A tryptophan near the end of a short helix, just ahead of a glycine-rich strand, was the most distinctive residue of this site on a bacterial MaoC-like protein. Every structure here was predicted, and every binding verdict was computed from those structures rather than measured.

Target sequence: MTDRLDIETITVGQELSPINKYMTQEKINTYISAAEDYNPIHTDPEYAKNTAFKSTIAPGYQFIAYLSELMARDFGEKWITAGGMELRLIRPVFPKDTLSVGAKVVEKRKEGGNTFIKCDVWIKNQVGNDIVAGYTTVAC

Starting minibinder, 81 residues: MKLSAKEKKRLREIFKAARDYFKNSGSSSADNKNYLYLVSLLDKALFSDEKDEVLKEAREFFKEVFGDDSFKSFDDIISKF

The binder laid its second helix across the site, from target W79 at one end to target K27 at the other, flanked by its first and third helices. Each trial modified the working design, the best so far, and its replacements were carried forward only where stated.

## Trial 1: The loop before helix 2

The replacements were A30->M and D31->N. Binder A30 had grazed target G83, while binder D31 had no lasting contact. For this pair, the predicted binding verdict was favorable, and both were kept. The methionine brushed target I80, T81, A82 and G83. Its reach may have helped, though such light contacts explained little.

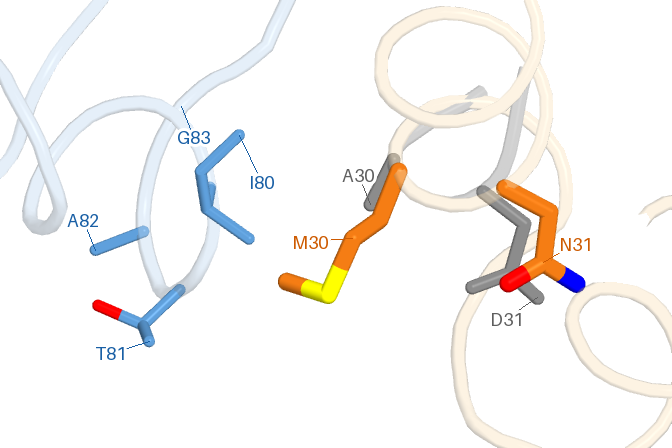
A30->M and D31->N, with old side chains gray, new ones orange, and target I80, T81, A82 and G83 blue. Throughout, dashed lines are the polar contacts of just the one model drawn; the text counts only contacts that most of the models share.

## Trial 2: Positions 29 and 36

S29->A changed a loop serine skimming target G84 and M85, and L36->Y a helix 2 leucine resting on target Y61, I64 and A65. The complex was predicted to form less readily. The tyrosine traded target A65 for M85, and binder R19 lost its salt bridge to target E36. Perhaps the larger ring shifted the binder's seating.

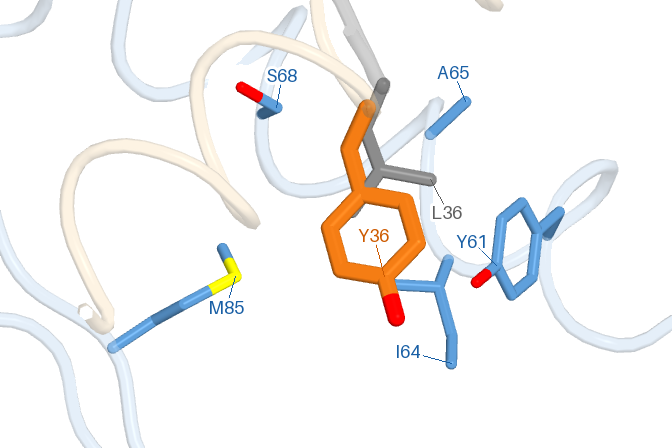
L36->Y among target Y61, I64, A65 and M85.

## Trial 3: Positions 47 and 52

F47->Q removed a helix 2 ring lying against target E26, K27 and T30, while D52->L altered a helix 3 residue without steady contact. Together they greatly weakened predicted binding. The glutamine hydrogen-bonded to target K27 but left the other two, suggesting that a polar bond was poor compensation for the ring's broad surface.

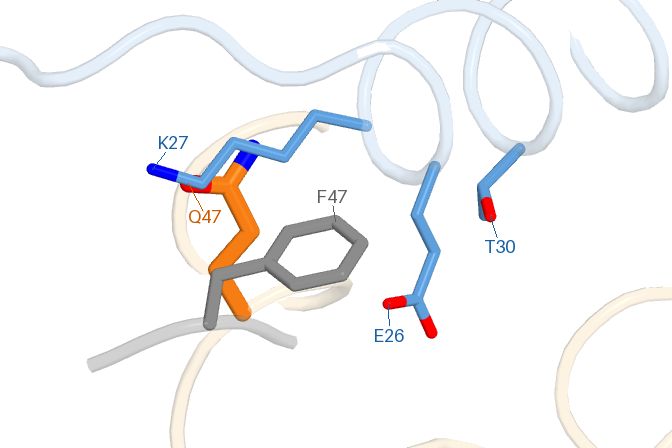
F47->Q beside target E26, K27 and T30.

## Trial 4: Positions 30 and 78

M30->A trimmed the loop methionine brushing target I80 through G83, and I78->F changed a helix 4 residue outside the interface. Introduced into the working design, they produced a loss in computed binding. Neither new residue held a target contact. This fitted a useful role for methionine, although the phenylalanine might instead have disturbed the binder's own packing.

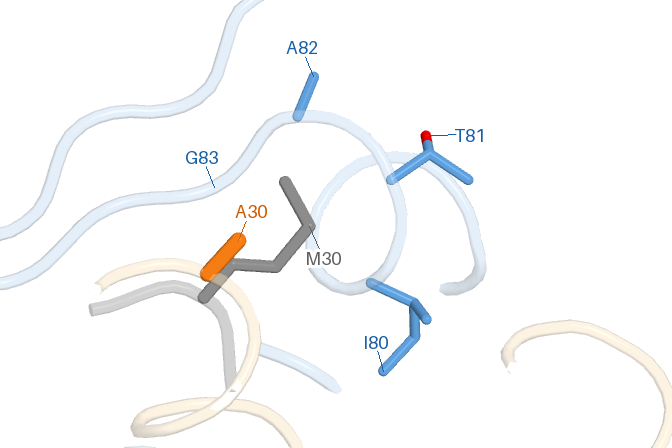
M30->A near target I80, T81, A82 and G83.

## Trial 5: Positions 33 and 37

K33->M and Y37->D both fell in helix 2. The lysine had hydrogen-bonded to the backbone of target W79 and I80 and lain along G83 to M85; the tyrosine had covered target S68, E69, A72 and I80. The predicted verdict was strongly unfavorable. The binder could not be placed reliably, so new contacts were unknown. Losing the ring and putting an acid near target E69 was one plausible cause.

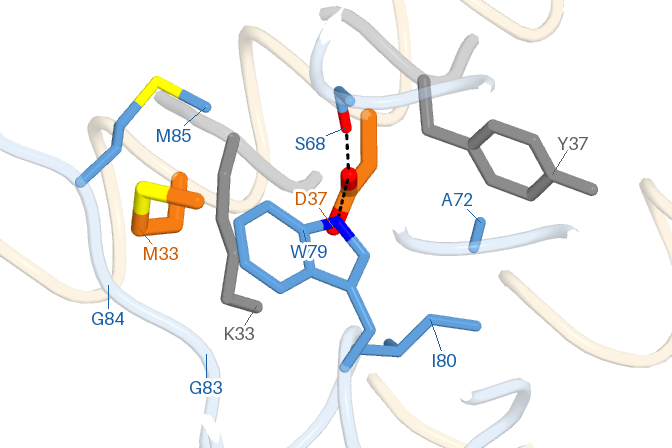
K33->M and Y37->D with target S68, A72, W79, I80 and M85.

## Trial 6: The middle of helix 2

V39->D replaced a valine touching target Y31 and A65, and S40->A a serine against target A65 and E69. With these changes, the complex was expected to form far less readily. The alanine preserved both contacts, whereas the aspartate hydrogen-bonded to target Y31 and left A65. Partly burying a charge on this nonpolar patch was probably costly.

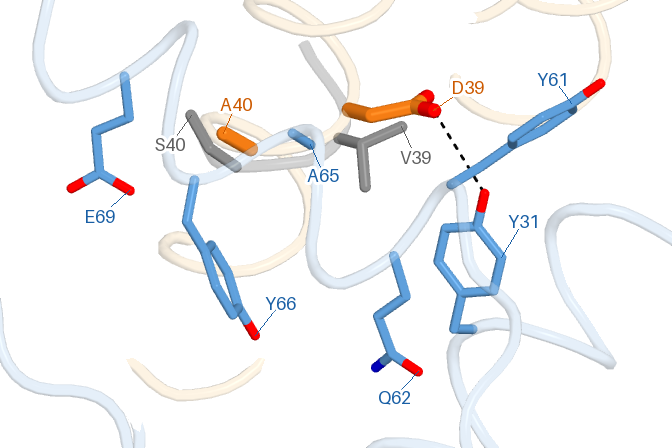
V39->D and S40->A facing target Y31, A65 and E69.

## Trial 7: Positions 34 and 64

N34->D altered a helix 2 amide hydrogen-bonded to the backbone of target I80, and E64->K reversed a helix 3 charge near target E77. These replacements sharply weakened modelled binding, leaving no trustworthy arrangement of the complex. Aspartate cannot donate a hydrogen bond to a backbone carbonyl as asparagine can, which may have mattered, but the two effects were inseparable.

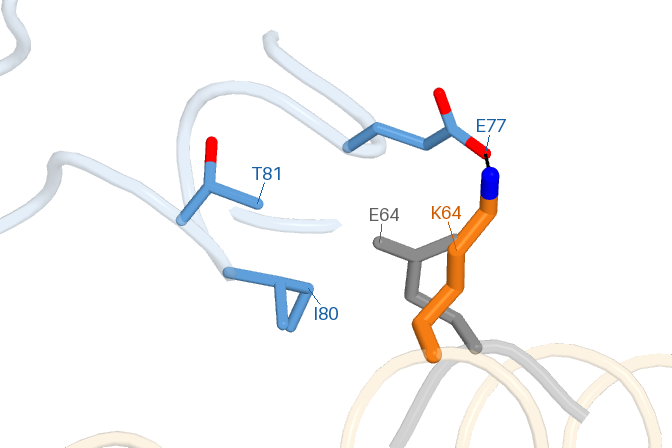
E64->K near target E77, I80 and T81.

## Trial 8: Positions 1, 36 and 64

M1->R, L36->D and E64->N came together. The terminal methionine's backbone had bonded to target E26, the leucine had sat on target Y61, I64 and A65, and the glutamate had neighbored target E77. In the working design, they produced a large predicted loss in binding. No dependable placement emerged. The likeliest culprit was a carboxylate facing the leucine's hydrophobic patch.

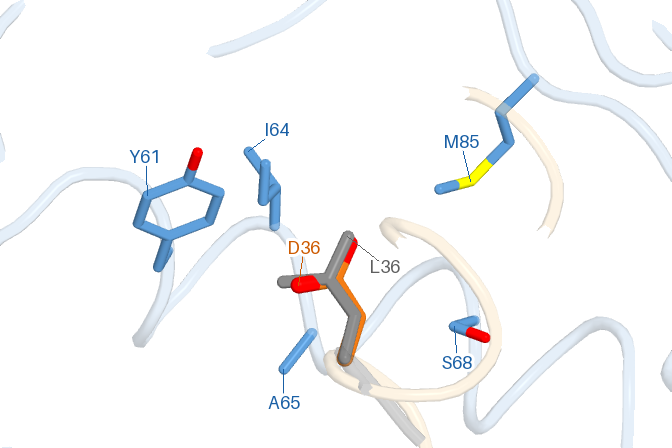
L36->D with target Y61, I64, A65 and M85.

## Trial 9: Positions 19, 33 and 42

R19->F removed a helix 1 salt bridge to target E36. In helix 2, K33->P replaced the lysine bonded to target W79 and I80, and L42->H a leucine just reaching target A34. The computed verdict was favorable, and all three joined the working design.

The phenylalanine settled against target Y31, A34 and A35, and the histidine against target T30 and A34. The proline retained contact with target W79, G83 and M85, plus a backbone hydrogen bond to target S68. Proline often suits a helix's first turn, so stiffening and added packing could both have contributed. In this design, binder M30 also lay against target G60, Y61 and I64.

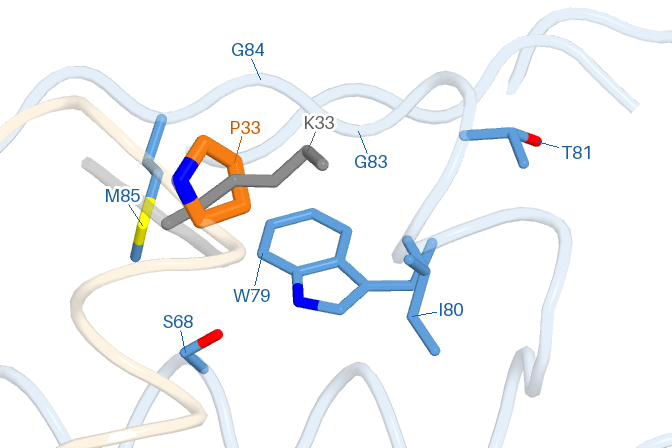
K33->P beside target S68, W79, G83 and M85.

## Trial 10: Along helix 2

P33->I, V39->I and F47->D changed, respectively, the proline by target W79, the valine on target Y31 and A65, and the ring over target E26, K27 and T30. The complex was predicted to form much less readily. Binder I33 kept the backbone bond and binder I39 added target Y61 and Q62, but the aspartate held only target K27, with a salt bridge. Losing the ring again seemed important, though crowding by either isoleucine remained possible.

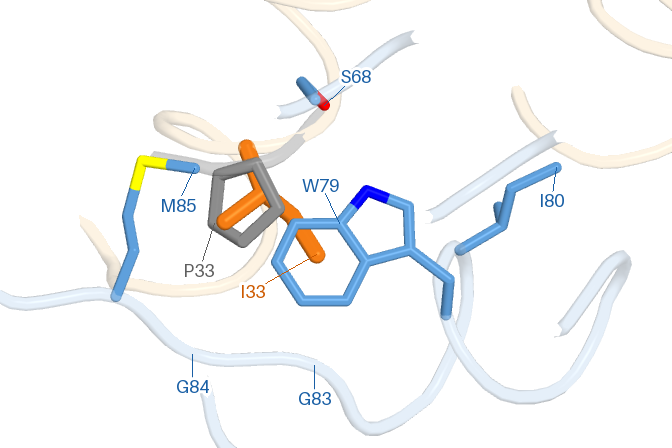
P33->I beside target S68, W79, I80 and G83.

## Trial 11: Two aromatic replacements

L36->F enlarged the leucine now on target I64, A65 and M85, and F47->Y added a hydroxyl to the ring over target E26, K27 and T30. The pair greatly weakened predicted binding. The phenylalanine added target Y61 and the tyrosine hydrogen-bonded to target T30, but binder M30 left target G60 and I64. Extra bulk at binder position 36 may have displaced the loop, or the hydroxyl may have spoiled a close fit.

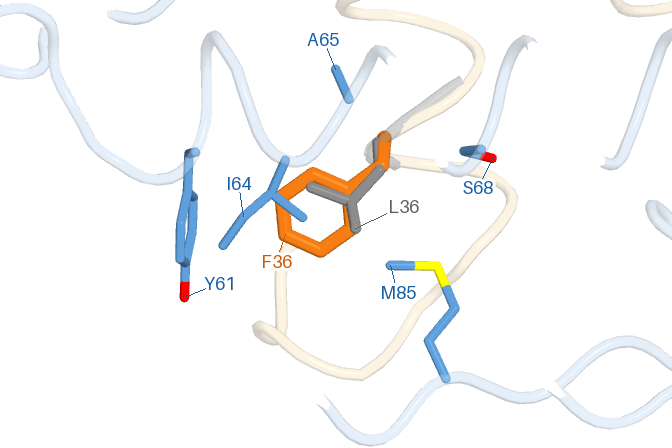
L36->F among target Y61, I64, A65 and M85.

## Trial 12: Positions 37, 46 and 64

Y37->E removed the ring on target E69, A72 and I80, L46->M changed a helix 2 leucine grazing target T30, and E64->D shortened a side chain against target E77 and I80. Introduced together, they produced a loss in expected binding. The methionine met target T30, but the new glutamate kept only target I80 and the aspartate disengaged. Binder P33 and N34 also lost hydrogen bonds, suggesting that this end of helix 2 had loosened.

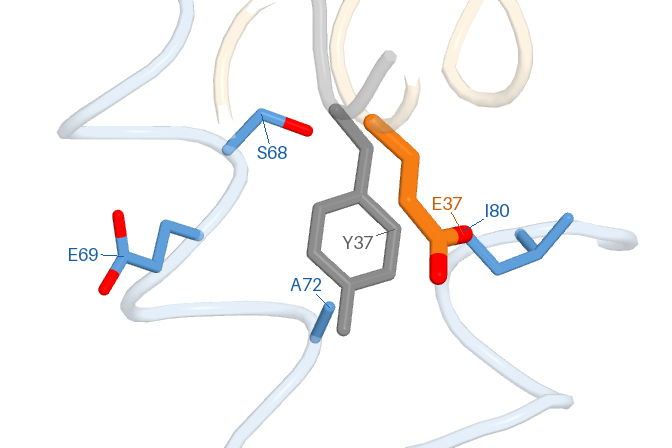
Y37->E facing target S68, E69, A72 and I80.

## Trial 13: Positions 28, 56 and 64

S28->Q changed a loop residue whose backbone bonded to target Y61. In helix 3, K56->E replaced a lysine skimming target M1, and E64->L the glutamate against target E77 and I80. The predicted verdict was neutral, and the working design stood. The glutamine lost the backbone bond, while the leucine kept both neighbors. Relieving the like-charge pairing apparently offered little, unless the other replacements offset it.

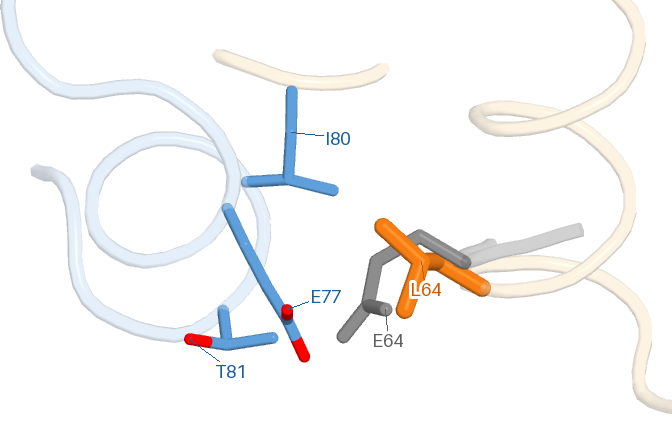
E64->L near target E77, I80 and T81.

## Trial 14: Positions 31 and 37

N31->K replaced a loop residue lightly touching target M85, and Y37->H shrank the ring on target E69, A72 and I80. So altered, the binder was expected to form its complex less readily. The lysine gained a salt bridge to target E86, but the histidine lost target E69, and binder N34 and S40 lost hydrogen bonds. The smaller ring probably covered this surface less well.

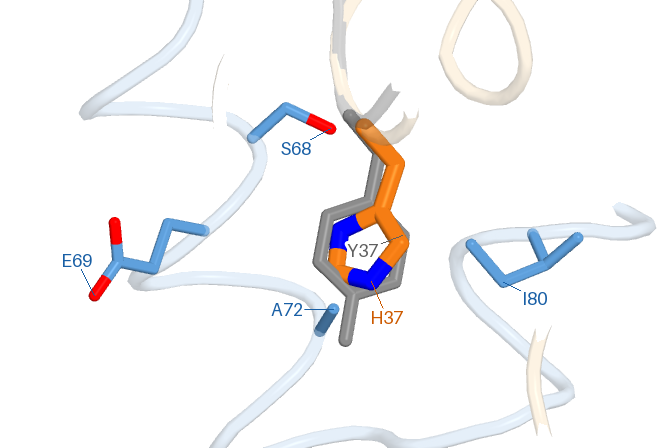
Y37->H facing target S68, E69, A72 and I80.

## Trial 15: Positions 43 and 56

D43->E lengthened a helix 2 acid resting on target K27, and K56->R changed the lysine skimming target M1. These replacements strengthened predicted binding and were kept. The glutamate formed a salt bridge with target K27 and hydrogen bonds with target Q62 and Y66, while the arginine had no lasting contact. The extra methylene likely brought the carboxylate within reach of its partners, though it was never tested alone.

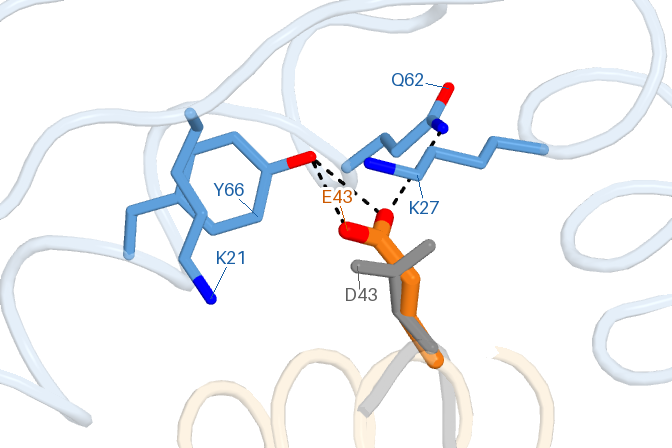
D43->E among target K21, K27, Q62 and Y66.

## Trial 16: Two arginines

F47->R replaced the ring over target E26, K27 and T30, and E64->R the glutamate against target E77 and I80. Added to the working design, they produced a large loss in computed binding. Binder R64 kept both neighbors. Binder R47 paired with target E26, but left T30 and sat near the positive K27, so lost packing and repulsion plausibly outweighed the salt bridge.

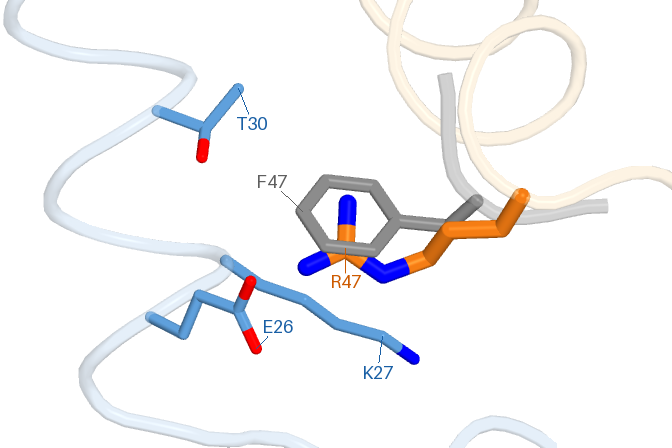
F47->R beside target E26, K27 and T30.

## Trial 17: Positions 35, 39 and 42

In helix 2, Y35->W changed a ring against target Y61, V39->Q the valine on target Y31 and A65, and H42->M the histidine on target T30. The predicted verdict was unfavorable. The methionine added target A34, but the tryptophan only grazed target Y61 and the glutamine lost target A65. Those two larger side chains seemed to fit less snugly.

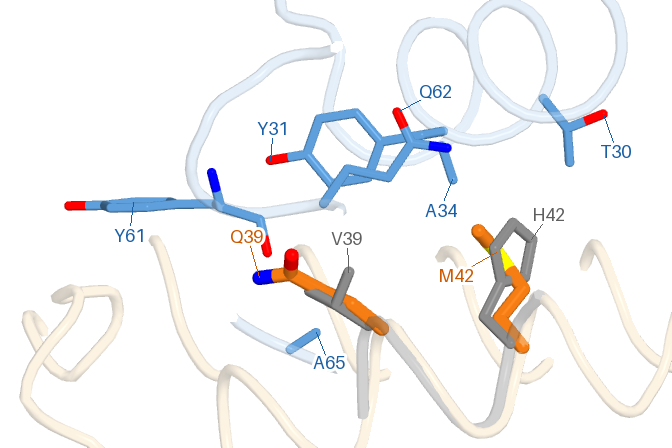
V39->Q and H42->M with target T30, Y31, A34 and A65.

## The final design

The overall best came from trial 15 and was predicted to bind far better than the start. It carried R19->F, A30->M, D31->N, K33->P, L42->H, D43->E and K56->R.

Final sequence: MKLSAKEKKRLREIFKAAFDYFKNSGSSSMNNPNYLYLVSLHEKALFSDEKDEVLREAREFFKEVFGDDSFKSFDDIISKF

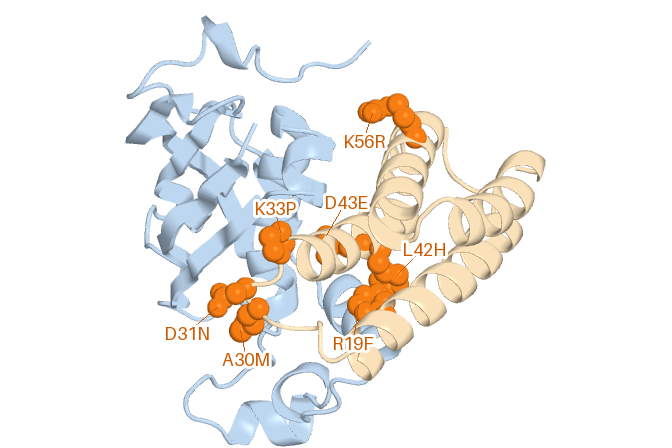
The final complex, with the target pale blue, the binder pale orange and side chains differing from the start as orange spheres.

## What this target favored

Because replacements always came in groups, each preference remained an inference. The predictions favored an interface carried by binder helix 2. At one end, binder P33 lay against target W79, binder N34 offered an amide to the backbone of target I80, and binder Y37 spread a full aromatic ring over target E69, A72 and I80. In the middle, modest aliphatic side chains, binder L36 and V39, suited the patch around target A65. At the other end, binder E43 supplied an acid long enough to reach target K27, Q62 and Y66, and binder F47 a plain phenyl ring over target E26, K27 and T30. Nonpolar support came from binder F19 on target A34 and A35, and binder M30 on target G60, Y61, I64 and L89.

The predictions disfavored designs with aromatic or acidic residues at binder position 36, smaller or acidic ones at 37, polar ones at 39, aspartate at 34, or any tested substitute at 47, even tyrosine. New hydrogen bonds and salt bridges repeatedly failed to compensate for lost packing, so the favored approach was to add polar contacts while leaving the close nonpolar fit intact.